Reading Mutations in a Minibinder for RluF

The starting design is a helical minibinder of 70 residues that rests its second and third helices against the target, the dual-specificity RNA pseudouridine synthase RluF from Chitinibacteraceae. All structures and binding outcomes here come from computation, and none is measured.

Target sequence: MTQELIRLSKRMVELGLCSRREADELIELGRVTVDGQVVDQLGSRVTLTQKVAVQAVKMQLHKQPDRVTLLLNKPVAYAAWPEAEGEAWQTLLNTEHRDVSDRTGFVLLKKALPHLQVPCGLDSAAQGLLVLTQDTRLQRSLATELEQEYLLWFDGELSAESLKLMNSRTKFDGAVLKPYKITRQSDQQLRIVLRAAIPDFLPALCESVGIQMRSCKRIRIGRIGLASLPEGQWRFLQSNERF

Starting design: RRRRRRERRFERFARRFRREVRREVPDFTEEDREILRRFLRRARGMSDATRRREGRRFLYYFEFQQERRR

Folding the sequences together gives this model.
Amino acid sequence: MTQELIRLSKRMVELGLCSRREADELIELGRVTVDGQVVDQLGSRVTLTQKVAVQAVKMQLHKQPDRVTLLLNKPVAYAAWPEAEGEAWQTLLNTEHRDVSDRTGFVLLKKALPHLQVPCGLDSAAQGLLVLTQDTRLQRSLATELEQEYLLWFDGELSAESLKLMNSRTKFDGAVLKPYKITRQSDQQLRIVLRAAIPDFLPALCESVGIQMRSCKRIRIGRIGLASLPEGQWRFLQSNERF
Amino acid sequence: RRRRRRERRFERFARRFRREVRREVPDFTEEDREILRRFLRRARGMSDATRRREGRRFLYYFEFQQERRR
């Protein structure tokens, strides 16, 4: 006699253990047992006679954000522009690279990953704050309106006249630039505030006045800064944080 | 045929760039090697001009990191 197989998630709903939405989350979180053994692969199948049980960890069921937004401290050599697919930075979105100080208690479900977009890009040789989000309103703000703050280290001599020239550009790559501001933080460091992410802009700007960019780090977007987020690690945006 | 010419140009670039890095950054760490590996993986698909430009930016970065370690 052939036993009928059905998806574990469907069986969980049939047994009244949870809703359909909750079933997938519970399986991924490792809270579902089948005949006493944990089954955590989505798409697993069970017979009608196997014992399906759910461990009641209510905290995890209430700890999913409505819309996923992540902050990543991007290392150099990861290019991150809006249309980039299969970029290596996706390989950092795992438990191993999650900031241990992330106190949200949220779980990043594999099904959320394809919906994350990078609306405010960052050059390969640059590092720092990268925002990954499925929130379409935030995507628009990140792409067109929010301030970005960078610290840039350079070599070469930078006169007050050259700094004034750096602050005077109205176009780059055929596009009109939004207002921006560059201030000198030290002999070899600039603070830069932009309102658009523009490929190659900051290196080209340095070149135009005869200085060489050595390091470029985005430290803030809107009201959200890197703070203590370690390089190469990510965390969830907290519920009380706003860009 | 076209594919093979581009691969040869990339391989020459990669050899020259590694030599330049070794010369200019004698204190080259394992972390630096991983960054270099990631850059070169991407550089394979770049034009010659883009490779040169990106390579120069990464050389400056490696030099800066070396200076900070002192």

The binder's I35, R38, F58 and Y61 gather around the target loop carrying V76 and A77, and binder R42 hydrogen-bonds to target S124. Along helix 3, R57 forms a salt bridge with target D200, F64 lies against target W153, R214 and S215, and E63 and E67 pair with target R214. Each variant is made from the running best and compared with it. Mutations always refer to binder residues.

Problem: What does E20→L, in helix 1, do to the starting design?

Solution: Predicted binding is improved. Neither residue keeps a steady contact with the target, so the interface does not explain the gain. Leucine favors helices and may steady the binder's own fold, though that is conjecture. L20 joins the running best.

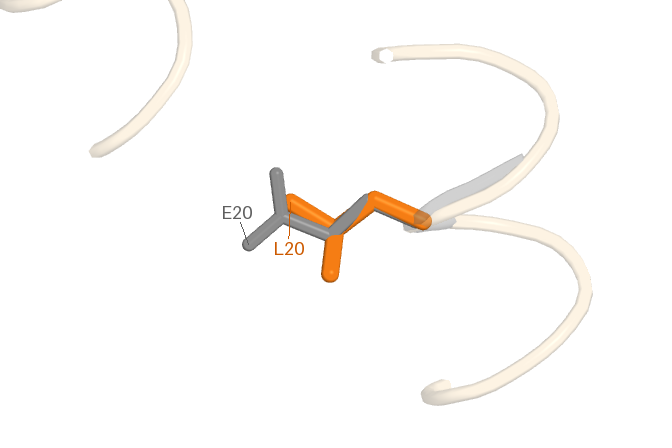
E20→L, with no target residue near enough to draw; close-ups show the old side chain in gray, the new one in orange and target residues in blue. Only one of the repeated predictions is pictured each time, with dashes for its possible hydrogen bonds; a bond that most other predictions lack is treated as absent in the text.

Problem: How does R53→W, in helix 3, fare?

Solution: Computed binding goes down. R53 has no steady target contact at this stage, whereas the tryptophan lies against target A125, A126, P203, M213 and C216, with the binder in a different pose. The bulky ring may find its place at the expense of the overall fit. The arginine stays.

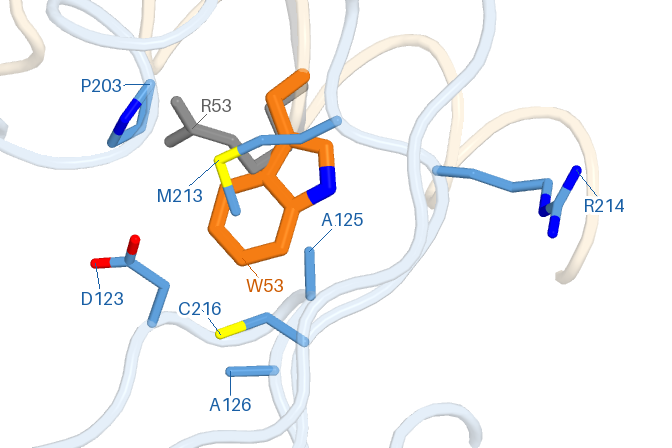
R53→W near target A125, P203 and M213, with the old binder laid onto the new pose.

Problem: What follows from combining I35→Y in helix 2 with E67→D in helix 3?

Solution: The result is a large predicted loss, and the binder can no longer be placed with confidence. I35 normally touches target V76, and E67 forms a salt bridge with target R214. Tyrosine could crowd the first site and the shorter aspartate could fall short of the second, but this variant cannot separate those effects. Both are dropped.

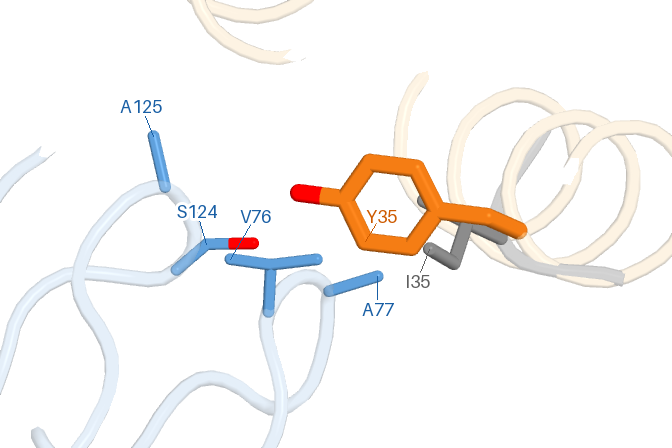
I35→Y near target V76 and A77, overlaid on the earlier pose.

Problem: What about I35→L alone?

Solution: This variant is expected to be a much weaker binder, with no reliable pose. Leucine matches isoleucine in size and hydrophobicity but branches farther from the backbone. Since a change at this position alone is so costly, the fit against target V76 probably depends on shape. I35 is retained.

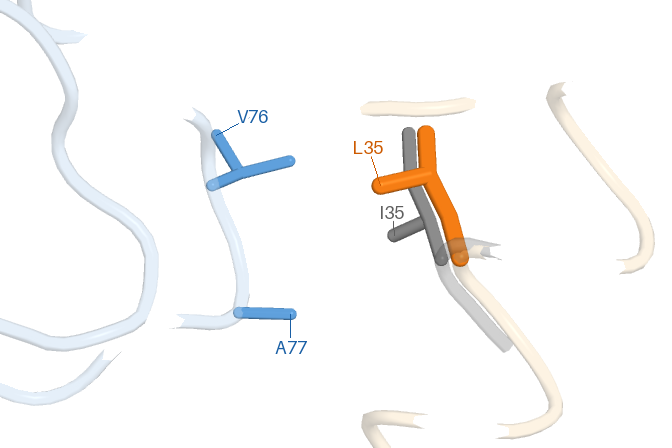
I35→L beside target V76 and A77, overlaid on the earlier pose.

Problem: How does the design respond to F58→T in helix 3?

Solution: Predicted binding is sharply reduced, and the pose becomes uncertain. The phenylalanine ring spans target V76, A77, S124 and A125, bridging neighboring loops. Small, polar threonine probably leaves much of that surface uncovered, so F58 remains.

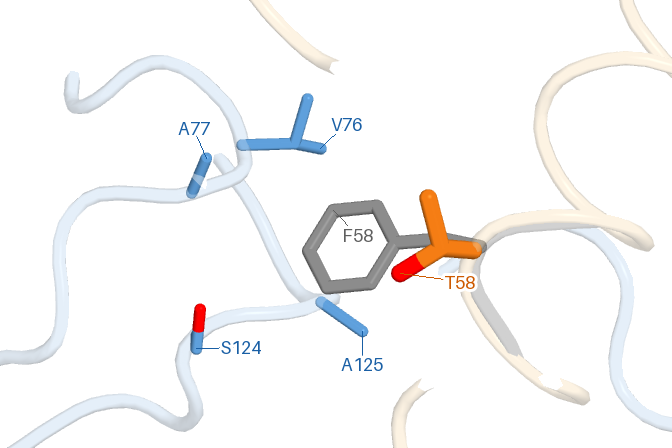
F58→T with target V76, A77, S124 and A125, shown in the earlier pose.

Problem: What is the effect of R57→I in helix 3?

Solution: Computed binding goes down steeply, leaving no dependable placement. R57 lies along target A125 and P203 and pairs with target D200. Isoleucine is short and branched near the backbone, and it may lack the reach to fill this space. It is not adopted.

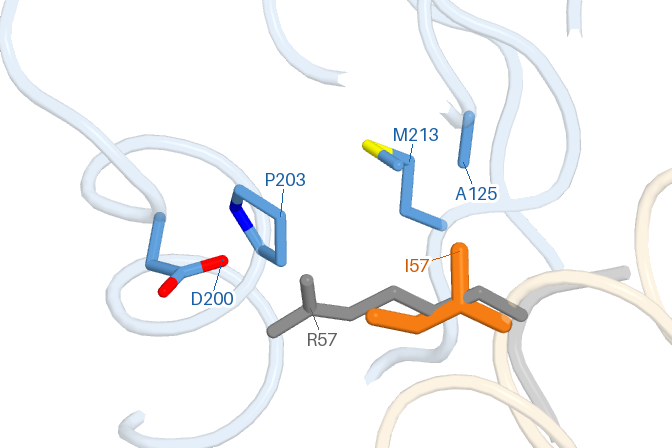
R57→I near target A125, D200 and P203, shown in the earlier pose.

Problem: And R57→F?

Solution: This one brings a predicted gain. The salt bridge to target D200 disappears, and the ring settles against target V76, A125, M213 and R214. The pose shifts: binder T50 now hydrogen-bonds to D200, I35 moves from V76 to A77, R38 gives up its hydrogen bond to the V76 backbone, and E31 leaves the like-charged target E231.

Arginine and phenylalanine both offer reach and a flat group, which isoleucine lacks. That suggests this largely nonpolar patch needs covering more than it needs a charge. F57 is carried forward.

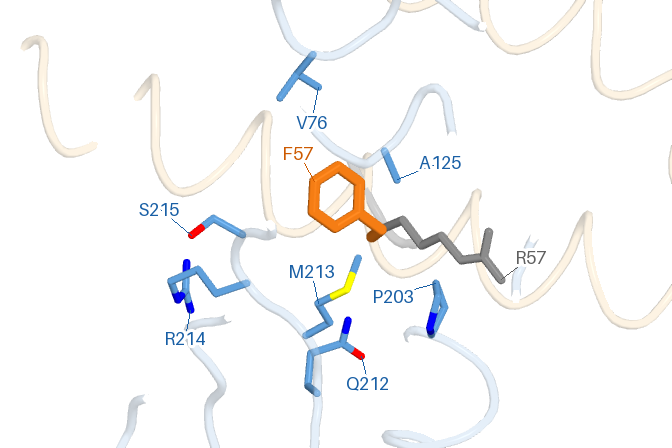
R57→F among target V76, A125, M213 and R214.

Problem: How does A49→R, in helix 3, compare with the running best?

Solution: Predicted binding is reduced. Alanine has no steady target contact, while the arginine forms a salt bridge with target D173. Binder R53 also gains contact with target D200, but binder R52 loses its bridge to target E207. The new pairing may pull on neighboring interactions, though the contacts leave the cause unclear. A49 is kept.

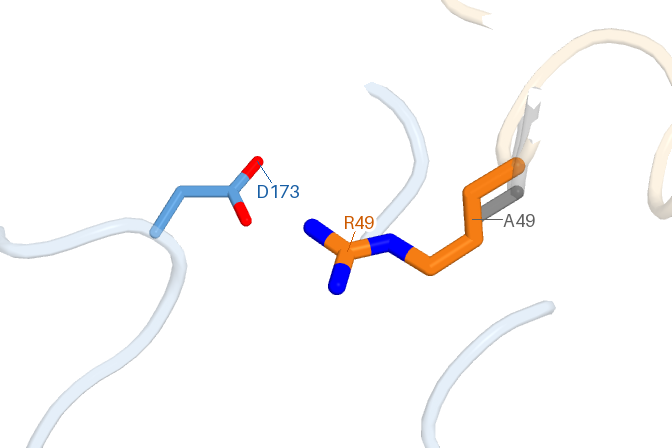
A49→R with target D173.

Problem: What happens with R56→Y in helix 3?

Solution: A large predicted loss follows, and the binder's position is in doubt. In the running best, R56 forms a salt bridge with E207 on a target helix. Neutral tyrosine cannot replace that charge pairing, which is a likely reason for the loss. R56 stays.

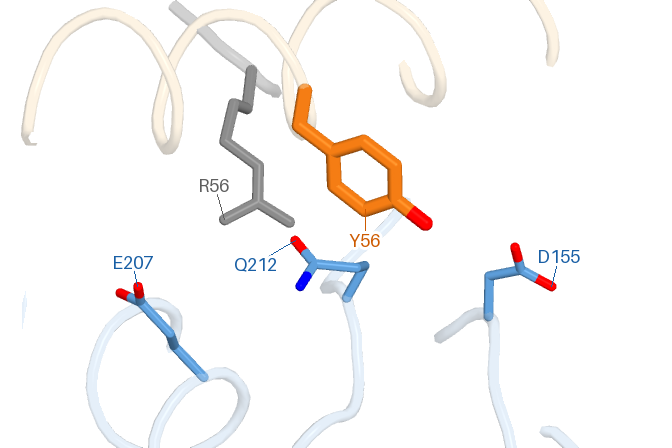
R56→Y near target D155, E207 and Q212.

Problem: What does R68→L, near the end of helix 3, do?

Solution: Computed binding goes down heavily, with no trustworthy pose. R68 has no steady target contact, so the contacts offer no explanation. The mutation is discarded.

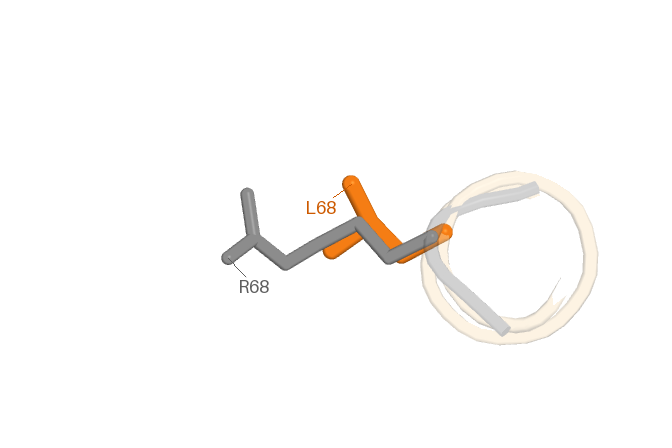
R68→L, with no target residue close enough to appear.

Problem: How does R53→H fare in the current running best?

Solution: It is expected to be a far weaker binder and cannot be positioned reliably. The role of R53 has changed since the tryptophan variant: it now forms salt bridges with target D200 and E207 and lies against P203 and A204. Histidine is shorter and mostly uncharged at neutral pH, so it probably cannot link those acids. It is set aside.

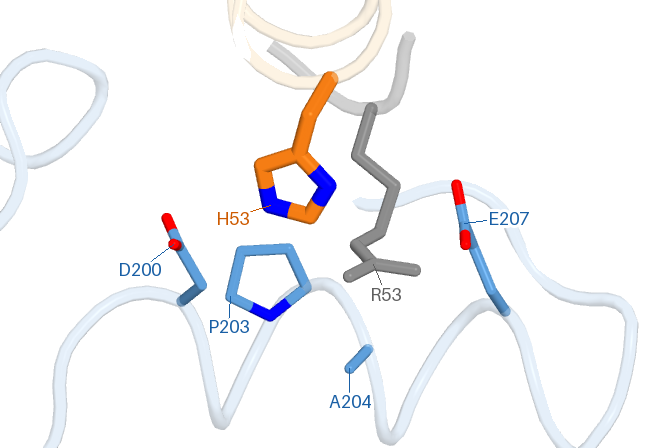
R53→H with target D200, P203, A204 and E207.

Problem: What about R53→I?

Solution: Predicted binding is greatly reduced, again without a settled pose. Isoleucine could in principle cover target P203 and A204, but it offers nothing to D200 or E207. Nonpolar contact alone appears insufficient here, and the running best is unaltered.

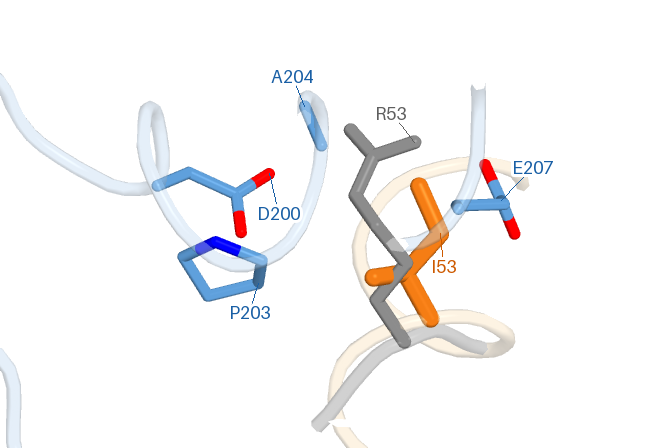
R53→I near target D200, P203 and E207, overlaid on the earlier pose.

Problem: And R53→Y?

Solution: The predicted loss is large here too, and the placement is unreliable. Tyrosine has length and a hydroxyl that can donate a hydrogen bond, but it is rigid and neutral. Taken together, these substitutions suggest that the site between target D200 and E207 needs a long, flexible, positive side chain. R53 remains.

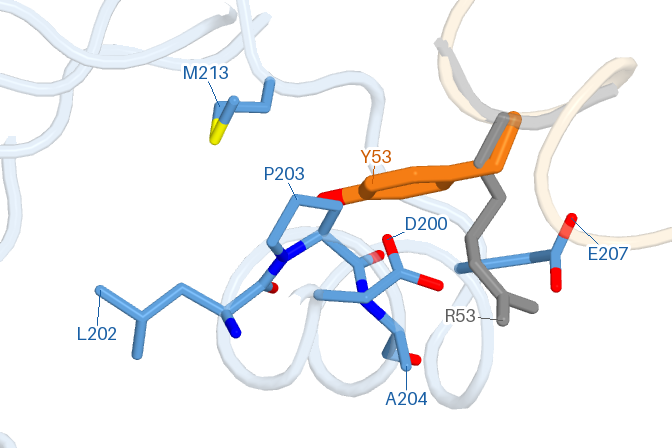
R53→Y near target D200, P203, E207 and M213, overlaid on the earlier pose.

Problem: What is the outcome of Y61→L in helix 3?

Solution: Computed binding goes down sharply, and no convincing pose emerges. Y61 rests on target V76. Leucine is hydrophobic but lacks the ring's length and flat face, so it may fit that valine poorly. Y61 is retained.

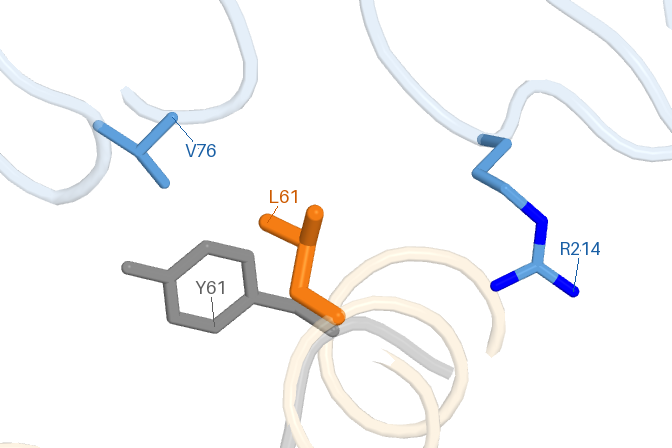
Y61→L near target V76 and R214, shown in the earlier pose.

Problem: How does the design respond to R52→N in helix 3?

Solution: Predicted binding is essentially unchanged. The salt bridge from R52 to target E207 is lost, and asparagine makes no steady target contact. Binder E54 also ceases to sit near the like-charged target D123. That relief may offset the loss, or the bridge may be redundant, since binder R53 and R56 also pair with E207. The running best keeps R52.

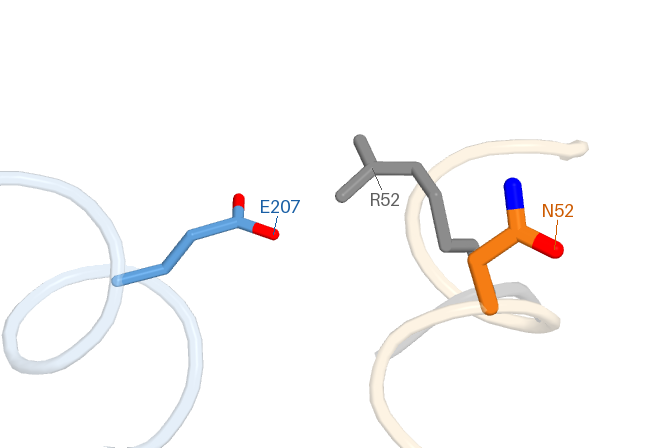
R52→N beside target E207.

Problem: What comes of pairing R42→L in helix 2 with Y60→A in helix 3?

Solution: The variant is expected to be a stronger binder. R42 touches target A79 and hydrogen-bonds to S124, whereas leucine sits on A77. Y60 touches target Q212, and alanine touches both Q212 and R214. Elsewhere, binder I35 returns from A77 to V76 and R38 regains its hydrogen bond to the V76 backbone. In exchange, T50 loses contact with target D200, and E31 is again near target E231.

Leucine suits the nonpolar A77, and alanine may let helix 3 sit closer to the target strand. Neither mutation is tested alone, so the gain belongs to the pair, and both are carried forward.

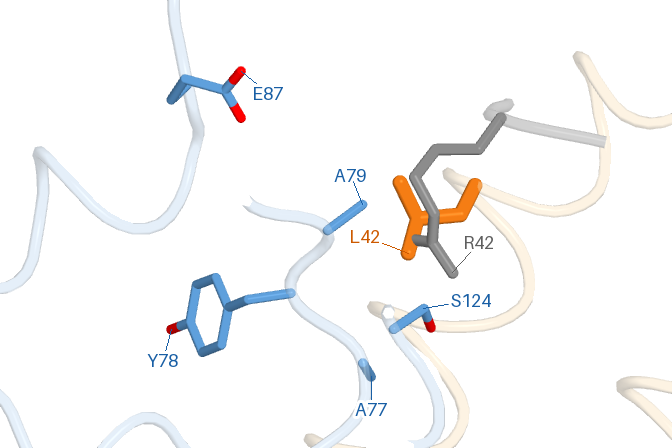
R42→L near target A77, Y78, A79 and S124.

Problem: What does E31→D, in helix 2, do?

Solution: Computed binding stays about level. E31 lies close to the similarly negative target E231, while the shorter aspartate has no steady target contact. Easing that proximity brings no clear benefit, so any repulsion is probably mild. E31 stays.

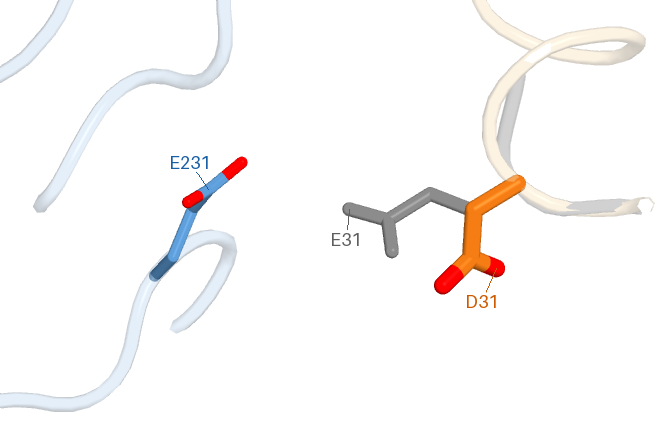
E31→D with target E231.

Problem: How does G45→S in helix 2 fare together with R53→W in helix 3?

Solution: Predicted binding is severely reduced, and the pose is no longer well defined. G45 has no steady target contact, while R53 bridges target D200 and E207 and touches P203. Losing the arginine fits the earlier results at that position, but a contribution from the serine cannot be excluded. Neither mutation is kept.

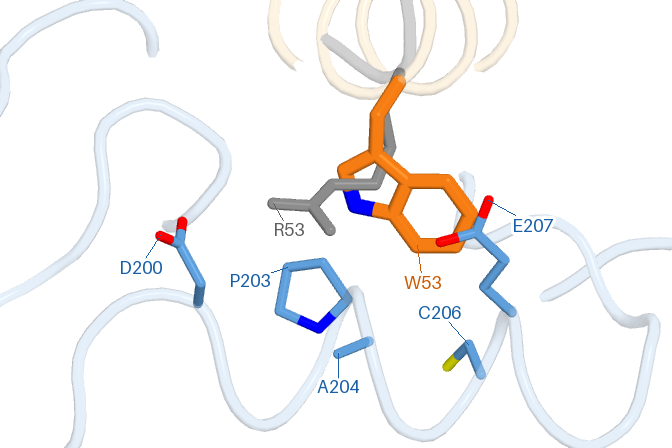
R53→W near target D200, P203 and E207, overlaid on the earlier pose.

The overall best design carries E20→L, R42→L, R57→F and Y60→A. It is expected to be a much stronger binder than the starting design, and its interface is modelled with confidence.

Final design: RRRRRRERRFERFARRFRRLVRREVPDFTEEDREILRRFLRLARGMSDATRRREGRFFLAYFEFQQERRR

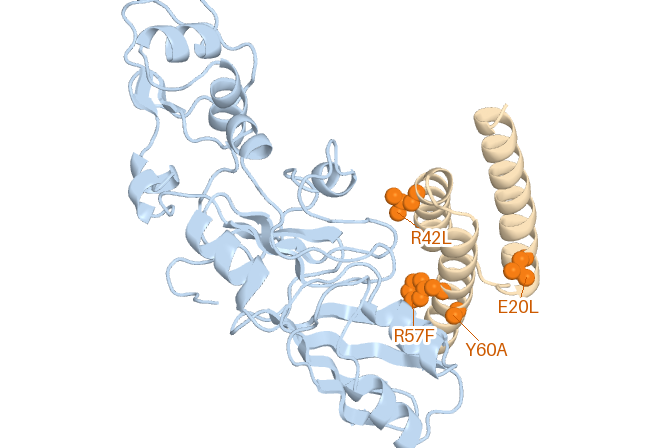
The whole final complex, with the target in pale blue, the binder in pale orange and side chains that differ from the start as orange spheres.

The predictions favor a binder that covers the target loop at V76 and A77 with well-fitted hydrophobic side chains: isoleucine at binder position 35 and aromatic rings at 58 and 61. Beside them, phenylalanine at 57 covers target A125 and M213, and long, positive arginines at 53 and 56 meet the acidic patch of target D200 and E207. Leucine at 42 and alanine at 60 are favored as a pair. Binder R38 at the V76 backbone, F64 on target W153 and E67 at target R214 complete the interface, though none is tested individually.

The predictions argue against shrinking the rings at 58 and 61, reshaping I35, placing isoleucine at 57, or putting neutral residues at 53 and 56. They also favor leucine at 20 and keeping arginine at 68, for reasons the contacts do not reveal. Extra contacts, such as a bridge to target D173, do not in themselves raise predicted binding.